# Fitting a minibinder to a bacterial nuclear transport factor 2 family protein

The surface this binder covers is mostly β-sheet, with exposed valine, leucine and phenylalanine side chains among polar and charged neighbours. It belongs to a bacterial protein of the nuclear transport factor 2 family. The 94-residue minibinder meets it mainly through its first strand and second helix.

Target sequence: MMTEGEKLIIELFEKIKKQQWDDIDKFIHPAFQSVHQDGSRNKEEEITTLKGLHMGEYYLSDFKMTQEQSLMVVTYTVRAQELIDGKHTLTKPSQRLSVFVKSRGRWRWLAHANFIPIEEVK

Starting binder: MARRRAVPVDISEEEARRLLRNGTSVGSLSLPDIDVYALVNPKGHLVLVAEDRKNNRYWRRRFEGSRFTNQEIAQLMAQMIMAVMRRRREEEQQ

This is the structural model for those sequences.
């Protein structure tokens, strides 16, 4: 049985794969921020980045979700085919955290974080 | 299971800034009025710091374990967000 958080993430990735940018614009909250190693992106910057991925097939696993009233946090693992240096490449597994807020009966994507492991560098 | 017993502790702004300055970030998240950071401190311990900008409150959770997977860190951050939200509600009901 698929939880609501799992459905939201799948919906997001289907929209990206199918290049449904008008639907993505409605899905993302105006106050959206994502945080990455090179800084943060607001809603418009995130959409621009997503367009540039030219994402193909994707594989999702390890869903966990926590909800408190109108706020939902979903963690999951993803691999996806993305355009990297002119070539479609399947990414390494990446752990993600997404936050959704429910307003007027709709869940909207409010925040996102990627995680990287700390590696010993000598 | 031992990781679920590290409850958020109210800390000063000065202590929160010290933790952020001295730790190495392994993840962070920004909501409109809450920031949450996952850090590894100089002793190699995982430390979560949350800033509640609406109420000018700062919270910390510290774990003395040596290794956490990214999945575990993400889940601990999710729990931290929810704990801050619960405490915000409790304080608003006063």

All structures and binding outcomes here are computed rather than measured, so they may be mistaken. Each trial makes substitutions in the best design so far and is compared with it.

## The first strand and the second helix

What does S25F+R89L do? Binder S25 has no lasting contact, while R89 lies against target E68 and Q69, forming a salt bridge with E68. The pair comes out far behind in the prediction, with no reliable binding position. Losing the charge pairing may contribute, but either substitution could be responsible.

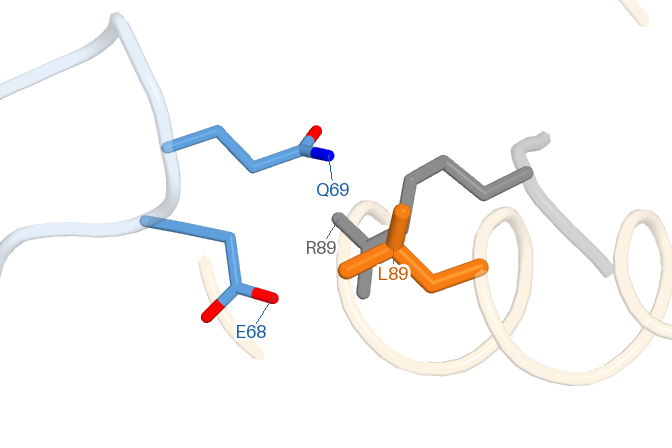
R89L beside target E68 and Q69, with the old side chain gray, the new one orange and target residues blue. Each close-up shows one of several predicted models, with close polar atoms joined by dashes; the text follows the consensus of the predictions, so the two can differ.

Is there room for the aromatic rings of V40Y+M82F? Binder V40 touches target I118, and M82 covers target T66, Q67, E68 and V73. The pair is predicted to be tolerated, without gain, and is not kept. Tyrosine only grazes I118, while phenylalanine trades Q67 for target L71, apparently rearranging the packing without improving it.

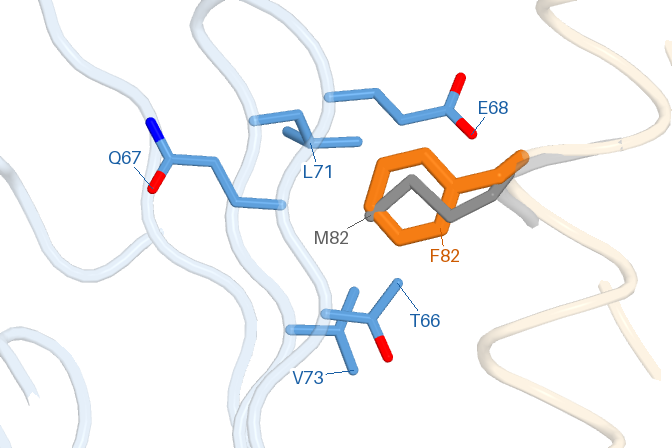
M82F among target T66, Q67, E68, L71 and V73.

How does L29W+Q75L fare? Binder L29 rests on target L97, V99, A111 and H112; Q75 touches target K64 and hydrogen-bonds to target T75. The variant is predicted to bind far worse and cannot be placed with confidence. Tryptophan may be too bulky, and leucine's side chain cannot make the hydrogen bond.

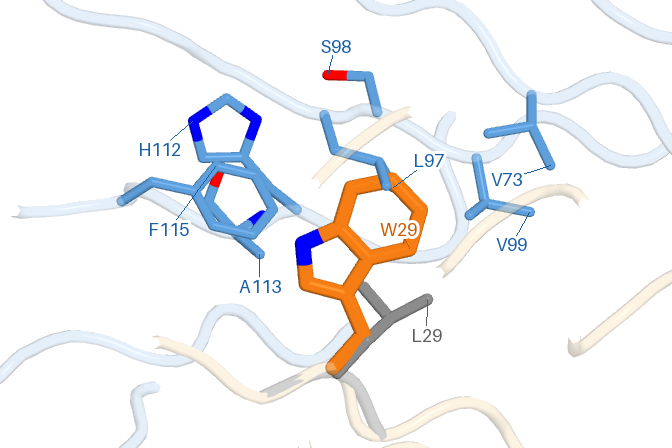
L29W laid onto the earlier pose, near target L97, V99, H112 and F115.

What about L29A+A78F, which shrinks that same leucine and enlarges the alanine facing target V73? By the model, binding is much less likely, and no dependable complex emerges. Alanine may leave a hollow, or phenylalanine may push the helix off the sheet.

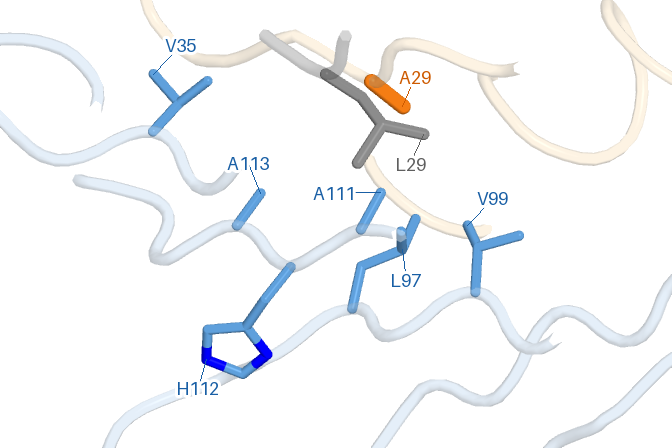
L29A near target L97, V99, A111 and H112.

What follows from G27A+A74M+R89L? Binder G27 skims target N114 and F115, A74 touches target T75 and F115, and R89 pairs with target E68. The combination is predicted to be severely damaging. With its placement uncertain, there are no contacts to show which substitution is responsible.

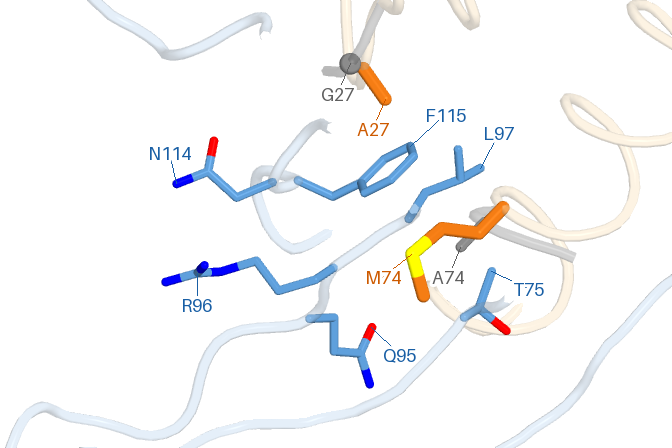
A74M and G27A near target T75, Q95, L97, N114 and F115.

What does S25F do alone, replacing a serine with no steady partner? It comes out behind in the prediction. The ring reaches target I116 while binder R89 loses its packing against target E68, though these changes do not clearly explain the setback. The drop is smaller than with S25F+R89L, suggesting that R89L adds harm there.

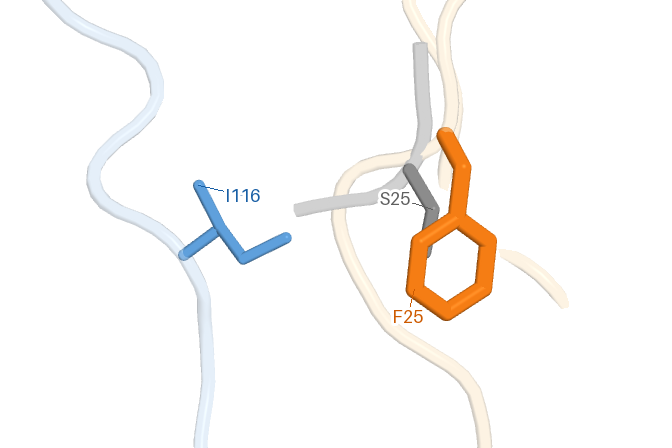
S25F beside target I116.

And A74M alone, where alanine sits against target T75 and F115? It is predicted to bind better and becomes the best design so far. Methionine keeps both partners and extends to target Q95, R96 and L97, probably because its flexible, nonpolar chain fills space that alanine leaves empty. The earlier triple's setback therefore points to G27A, R89L or their combination with methionine.

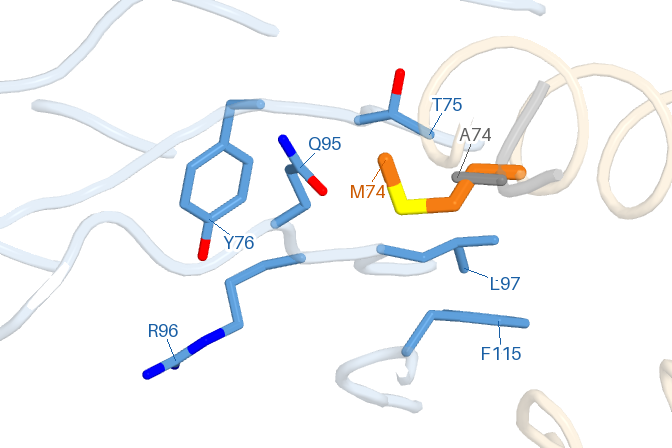
A74M among target T75, Y76, Q95, R96, L97 and F115.

## Around target F115 and I118

How does S28G+Y37H+N70V compare? Binder S28 brushes target V35, A113 and F115, and Y37 has no stable contact. Binder N70 touches target Q95, F115 and P117, hydrogen-bonding to Q95 and the F115 backbone. The trio comes out ahead in the prediction and is carried forward.

Valine keeps the packing without the hydrogen bonds, while glycine and histidine add no contacts. Elsewhere, binder V26 gains packing against target I116 and I118, and binder A38 against F115. The strands may settle closer, but no single substitution can take the credit.

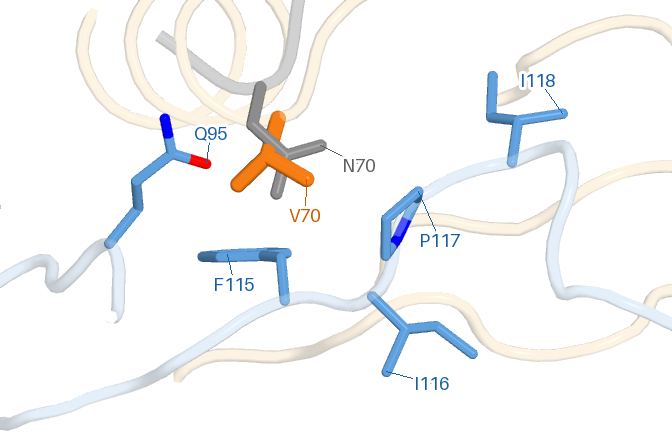
N70V near target Q95, F115 and P117.

What changes with V26I+V70T? Binder V26 touches target I116, I118 and V121, sharing a backbone hydrogen bond with I116; V70 meets target Q95, F115 and P117. Predicted binding is about the same, so neither is kept. Isoleucine retains the backbone bond and I118, and threonine retains only Q95. New contacts from binder Q71 to target D62 and K64 may offset the losses.

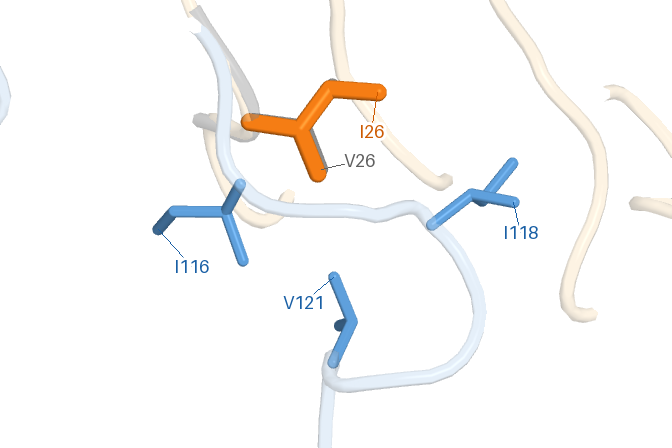
V26I beside target I116, I118 and V121.

## Across the sheet to target V99 and L110

Where does G27S+L31T+M82V lead? Binder G27 lightly touches target Q37, N114 and F115, L31 lies on target V99 and L110, and M82 spans target T66, Q67, E68 and L71. The variant is far less likely to bind, by the model, and has no trustworthy placement. Threonine and valine may fall short of the old packing partners, while serine may crowd the strand.

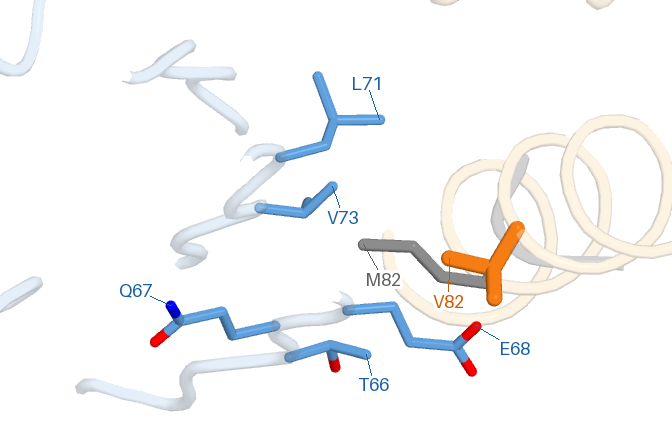
M82V laid onto the earlier pose, near target T66, Q67, E68, L71 and V73.

What is the effect of L29V+V70T? Binder L29 contacts target L97, V99 and A111, and V70 contacts target Q95, F115 and P117. The pair is predicted to be advantageous, and both substitutions stay. Valine keeps only L97 and threonine keeps Q95 and F115, while binder Q71 gains packing against target D62 and binder I81 against target V73. A compact hydrophobic residue at 29 may let the helix seat differently, although neither substitution is tested alone.

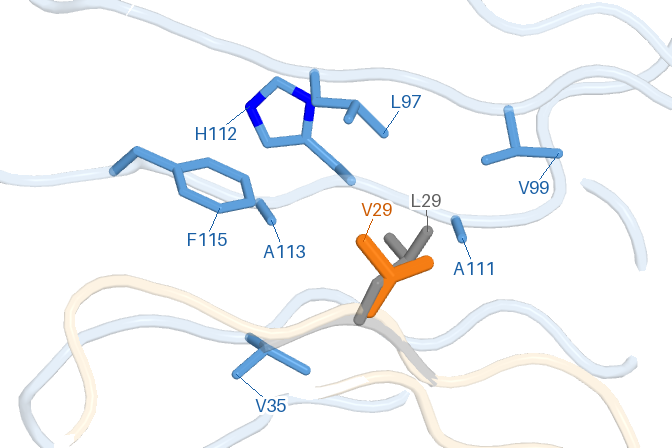
L29V near target L97, V99 and A111.

How does the interface respond to L31R+Q71D+M82F? Binder L31 covers target V99 and L110, Q71 hydrogen-bonds to target D62, and M82 lies along target T66 to E68, L71 and M72. This design falls far behind in the prediction, without a convincing complex. M82F is tolerated in an earlier pair, so suspicion falls on the charges: arginine against a nonpolar patch, and aspartate beside another aspartate.

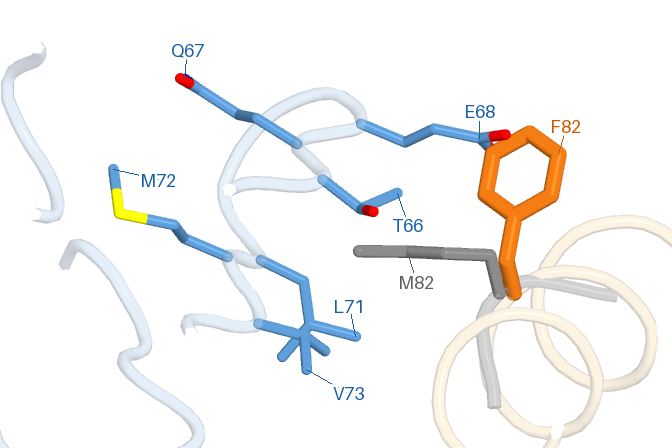
M82F laid onto the earlier pose, near target T66, E68, L71 and M72.

What does S25F do in this background, where the serine grazes target Q37, I116 and V121? It comes out level in the prediction and is not adopted. The ring meets target V35, H36, Q37 and I116, but binder V26 and V29 lose packing, which may cancel the gain. The same substitution can evidently fare differently as its surroundings change.

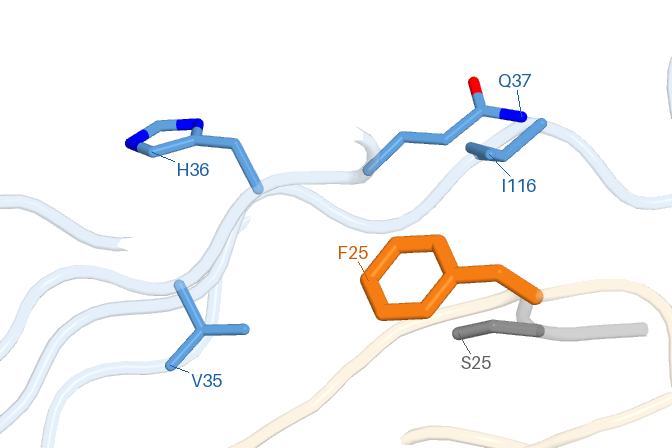
S25F among target V35, H36, Q37 and I116.

What happens with L31H+Q71K+I73Y? Binder L31 faces target V99 and L110, Q71 bonds to target D62, and I73 touches target F115 and I118. Binding is predicted to be far worse, and the binder's position is unresolved. Histidine may be too polar for the leucine's patch, or tyrosine too large; lysine's part cannot be separated.

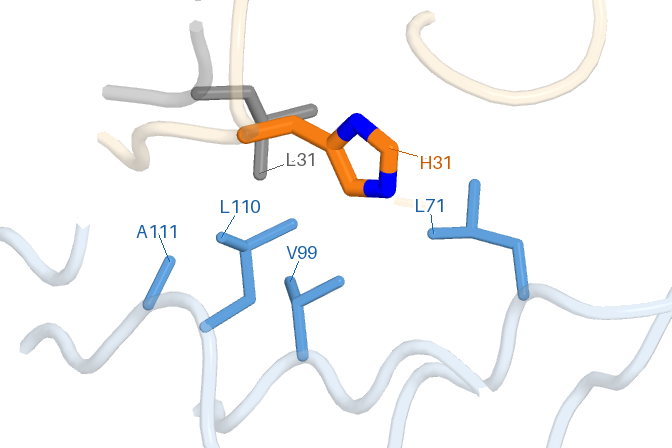
L31H laid onto the earlier pose, near target L71, V99, L110 and A111.

## The strand glycines and the binder's loops

How about G27F+G28V+F68S? All three old residues make only glancing contact: G27 with target Q37, N114 and F115, G28 with target V35, A113 and F115, and F68 with target I118. The set is predicted to be highly damaging.

The new phenylalanine packs against target L97, A113, N114 and F115, valine meets V35, and serine finds no steady partner. Meanwhile binder M77 loses F115 and binder V40 loses I118, so the added bulk may displace more useful packing.

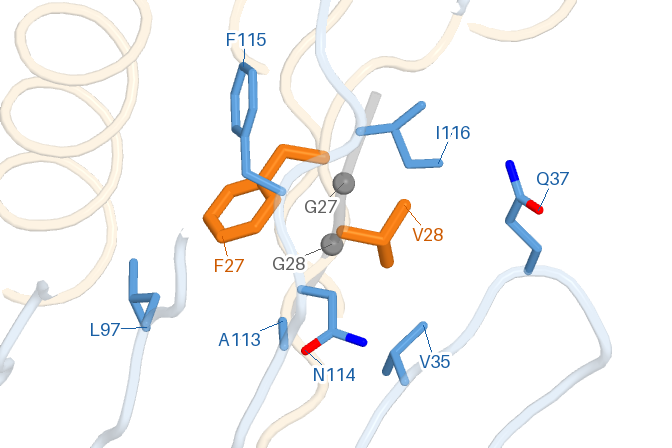
G27F and G28V near target V35, L97, A113, N114 and F115.

What comes of G27E+L31P+I73V, replacing the glycine near target F115, the leucine on target V99 and L110, and the isoleucine on target F115 and I118? The model makes binding much less likely and finds no secure arrangement. Proline lacks the backbone NH that strands use for pairing, and glutamate may bury a charge; either could explain the result.

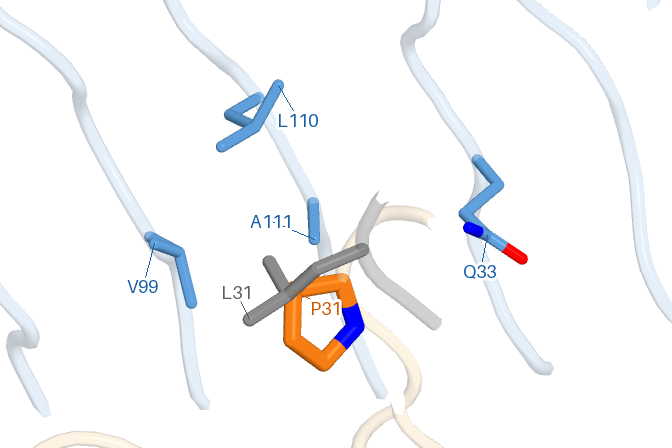
L31P near target Q33, V99, L110 and A111.

Does G65A matter, at a loop glycine with no persistent target contact? It is predicted to be tolerated, with no real change, and is not retained. Alanine makes no steady contact either, which probably explains the indifference.

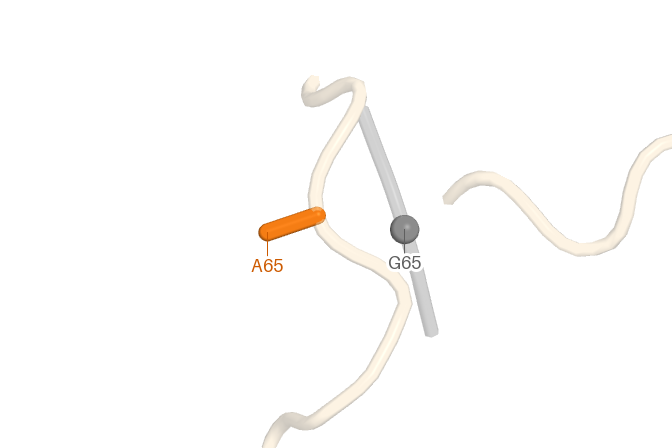
G65A, with no target residue close enough to draw.

What does V26I+G27A+R89L bring? Binder V26 bonds to the target I116 backbone and touches target I116, I118 and V121, G27 skims target F115, and R89 forms its salt bridge with target E68. The variant comes out far behind in the prediction.

The binder shifts: isoleucine bonds to the backbone of target E119, binder G28 takes over I116, alanine meets I118, and leucine meets target L71. Binder L31 loses target V99. Since V26I is tolerated in an earlier pair, the added methyl at 27 or the missing salt bridge is the likelier cause.

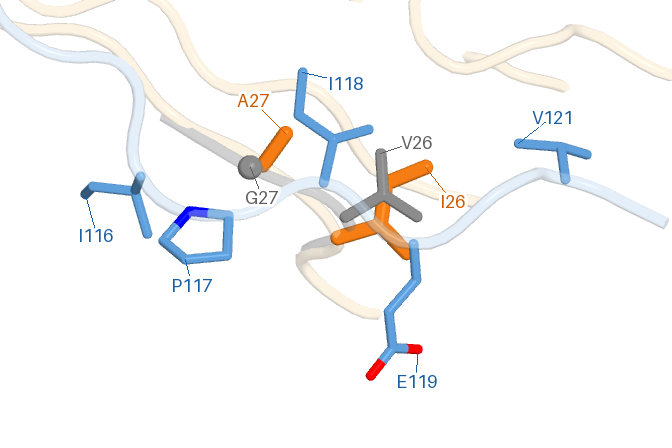
V26I and G27A near target I116, I118, E119 and V121, with the old binder laid onto the new pose.

## The whole interface

The best design overall carries S28G+L29V+Y37H+N70T+A74M. It is predicted to bind far better than the start, with a confidently modelled interface.

Final binder: MARRRAVPVDISEEEARRLLRNGTSVGGVSLPDIDVHALVNPKGHLVLVAEDRKNNRYWRRRFEGSRFTTQEIMQLMAQMIMAVMRRRREEEQQ

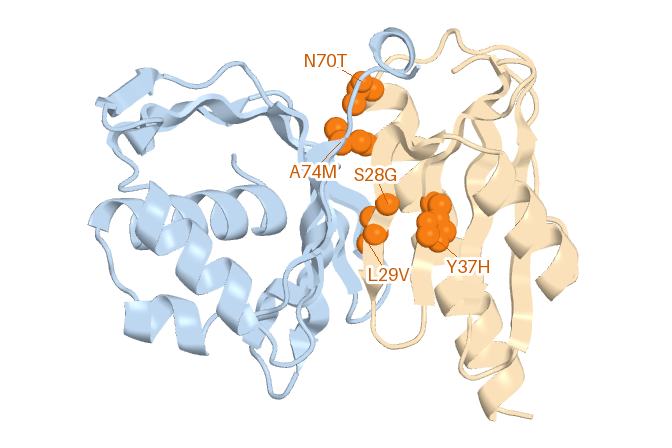
The final complex, with the target pale blue, the binder pale orange and side chains that differ from the start as orange spheres.

The predictions favor nonpolar packing across this target's sheet. The clearest case is methionine at binder position 74, which reaches target L97 and joins binder T70, I73 and M77 around target F115. Position 70 accepts compact valine or threonine. Farther along the helix, position 82 accommodates methionine or phenylalanine, and binder R86 and R89 complement target E68. Binder Q71 and Q75 supply hydrogen bonds to target D62 and T75.

On the binder's first strand, the predictions favor a backbone bond from position 26 to target I116, glycine at 27, valine or leucine at 29, and leucine at 31 over target V99 and L110. They disfavor side chains at 27, very large or very small residues at 29, polar residues or proline at 31, and leucine in place of R89. Those cautions all come from combined substitutions, so each is less certain than the predicted benefit of A74M.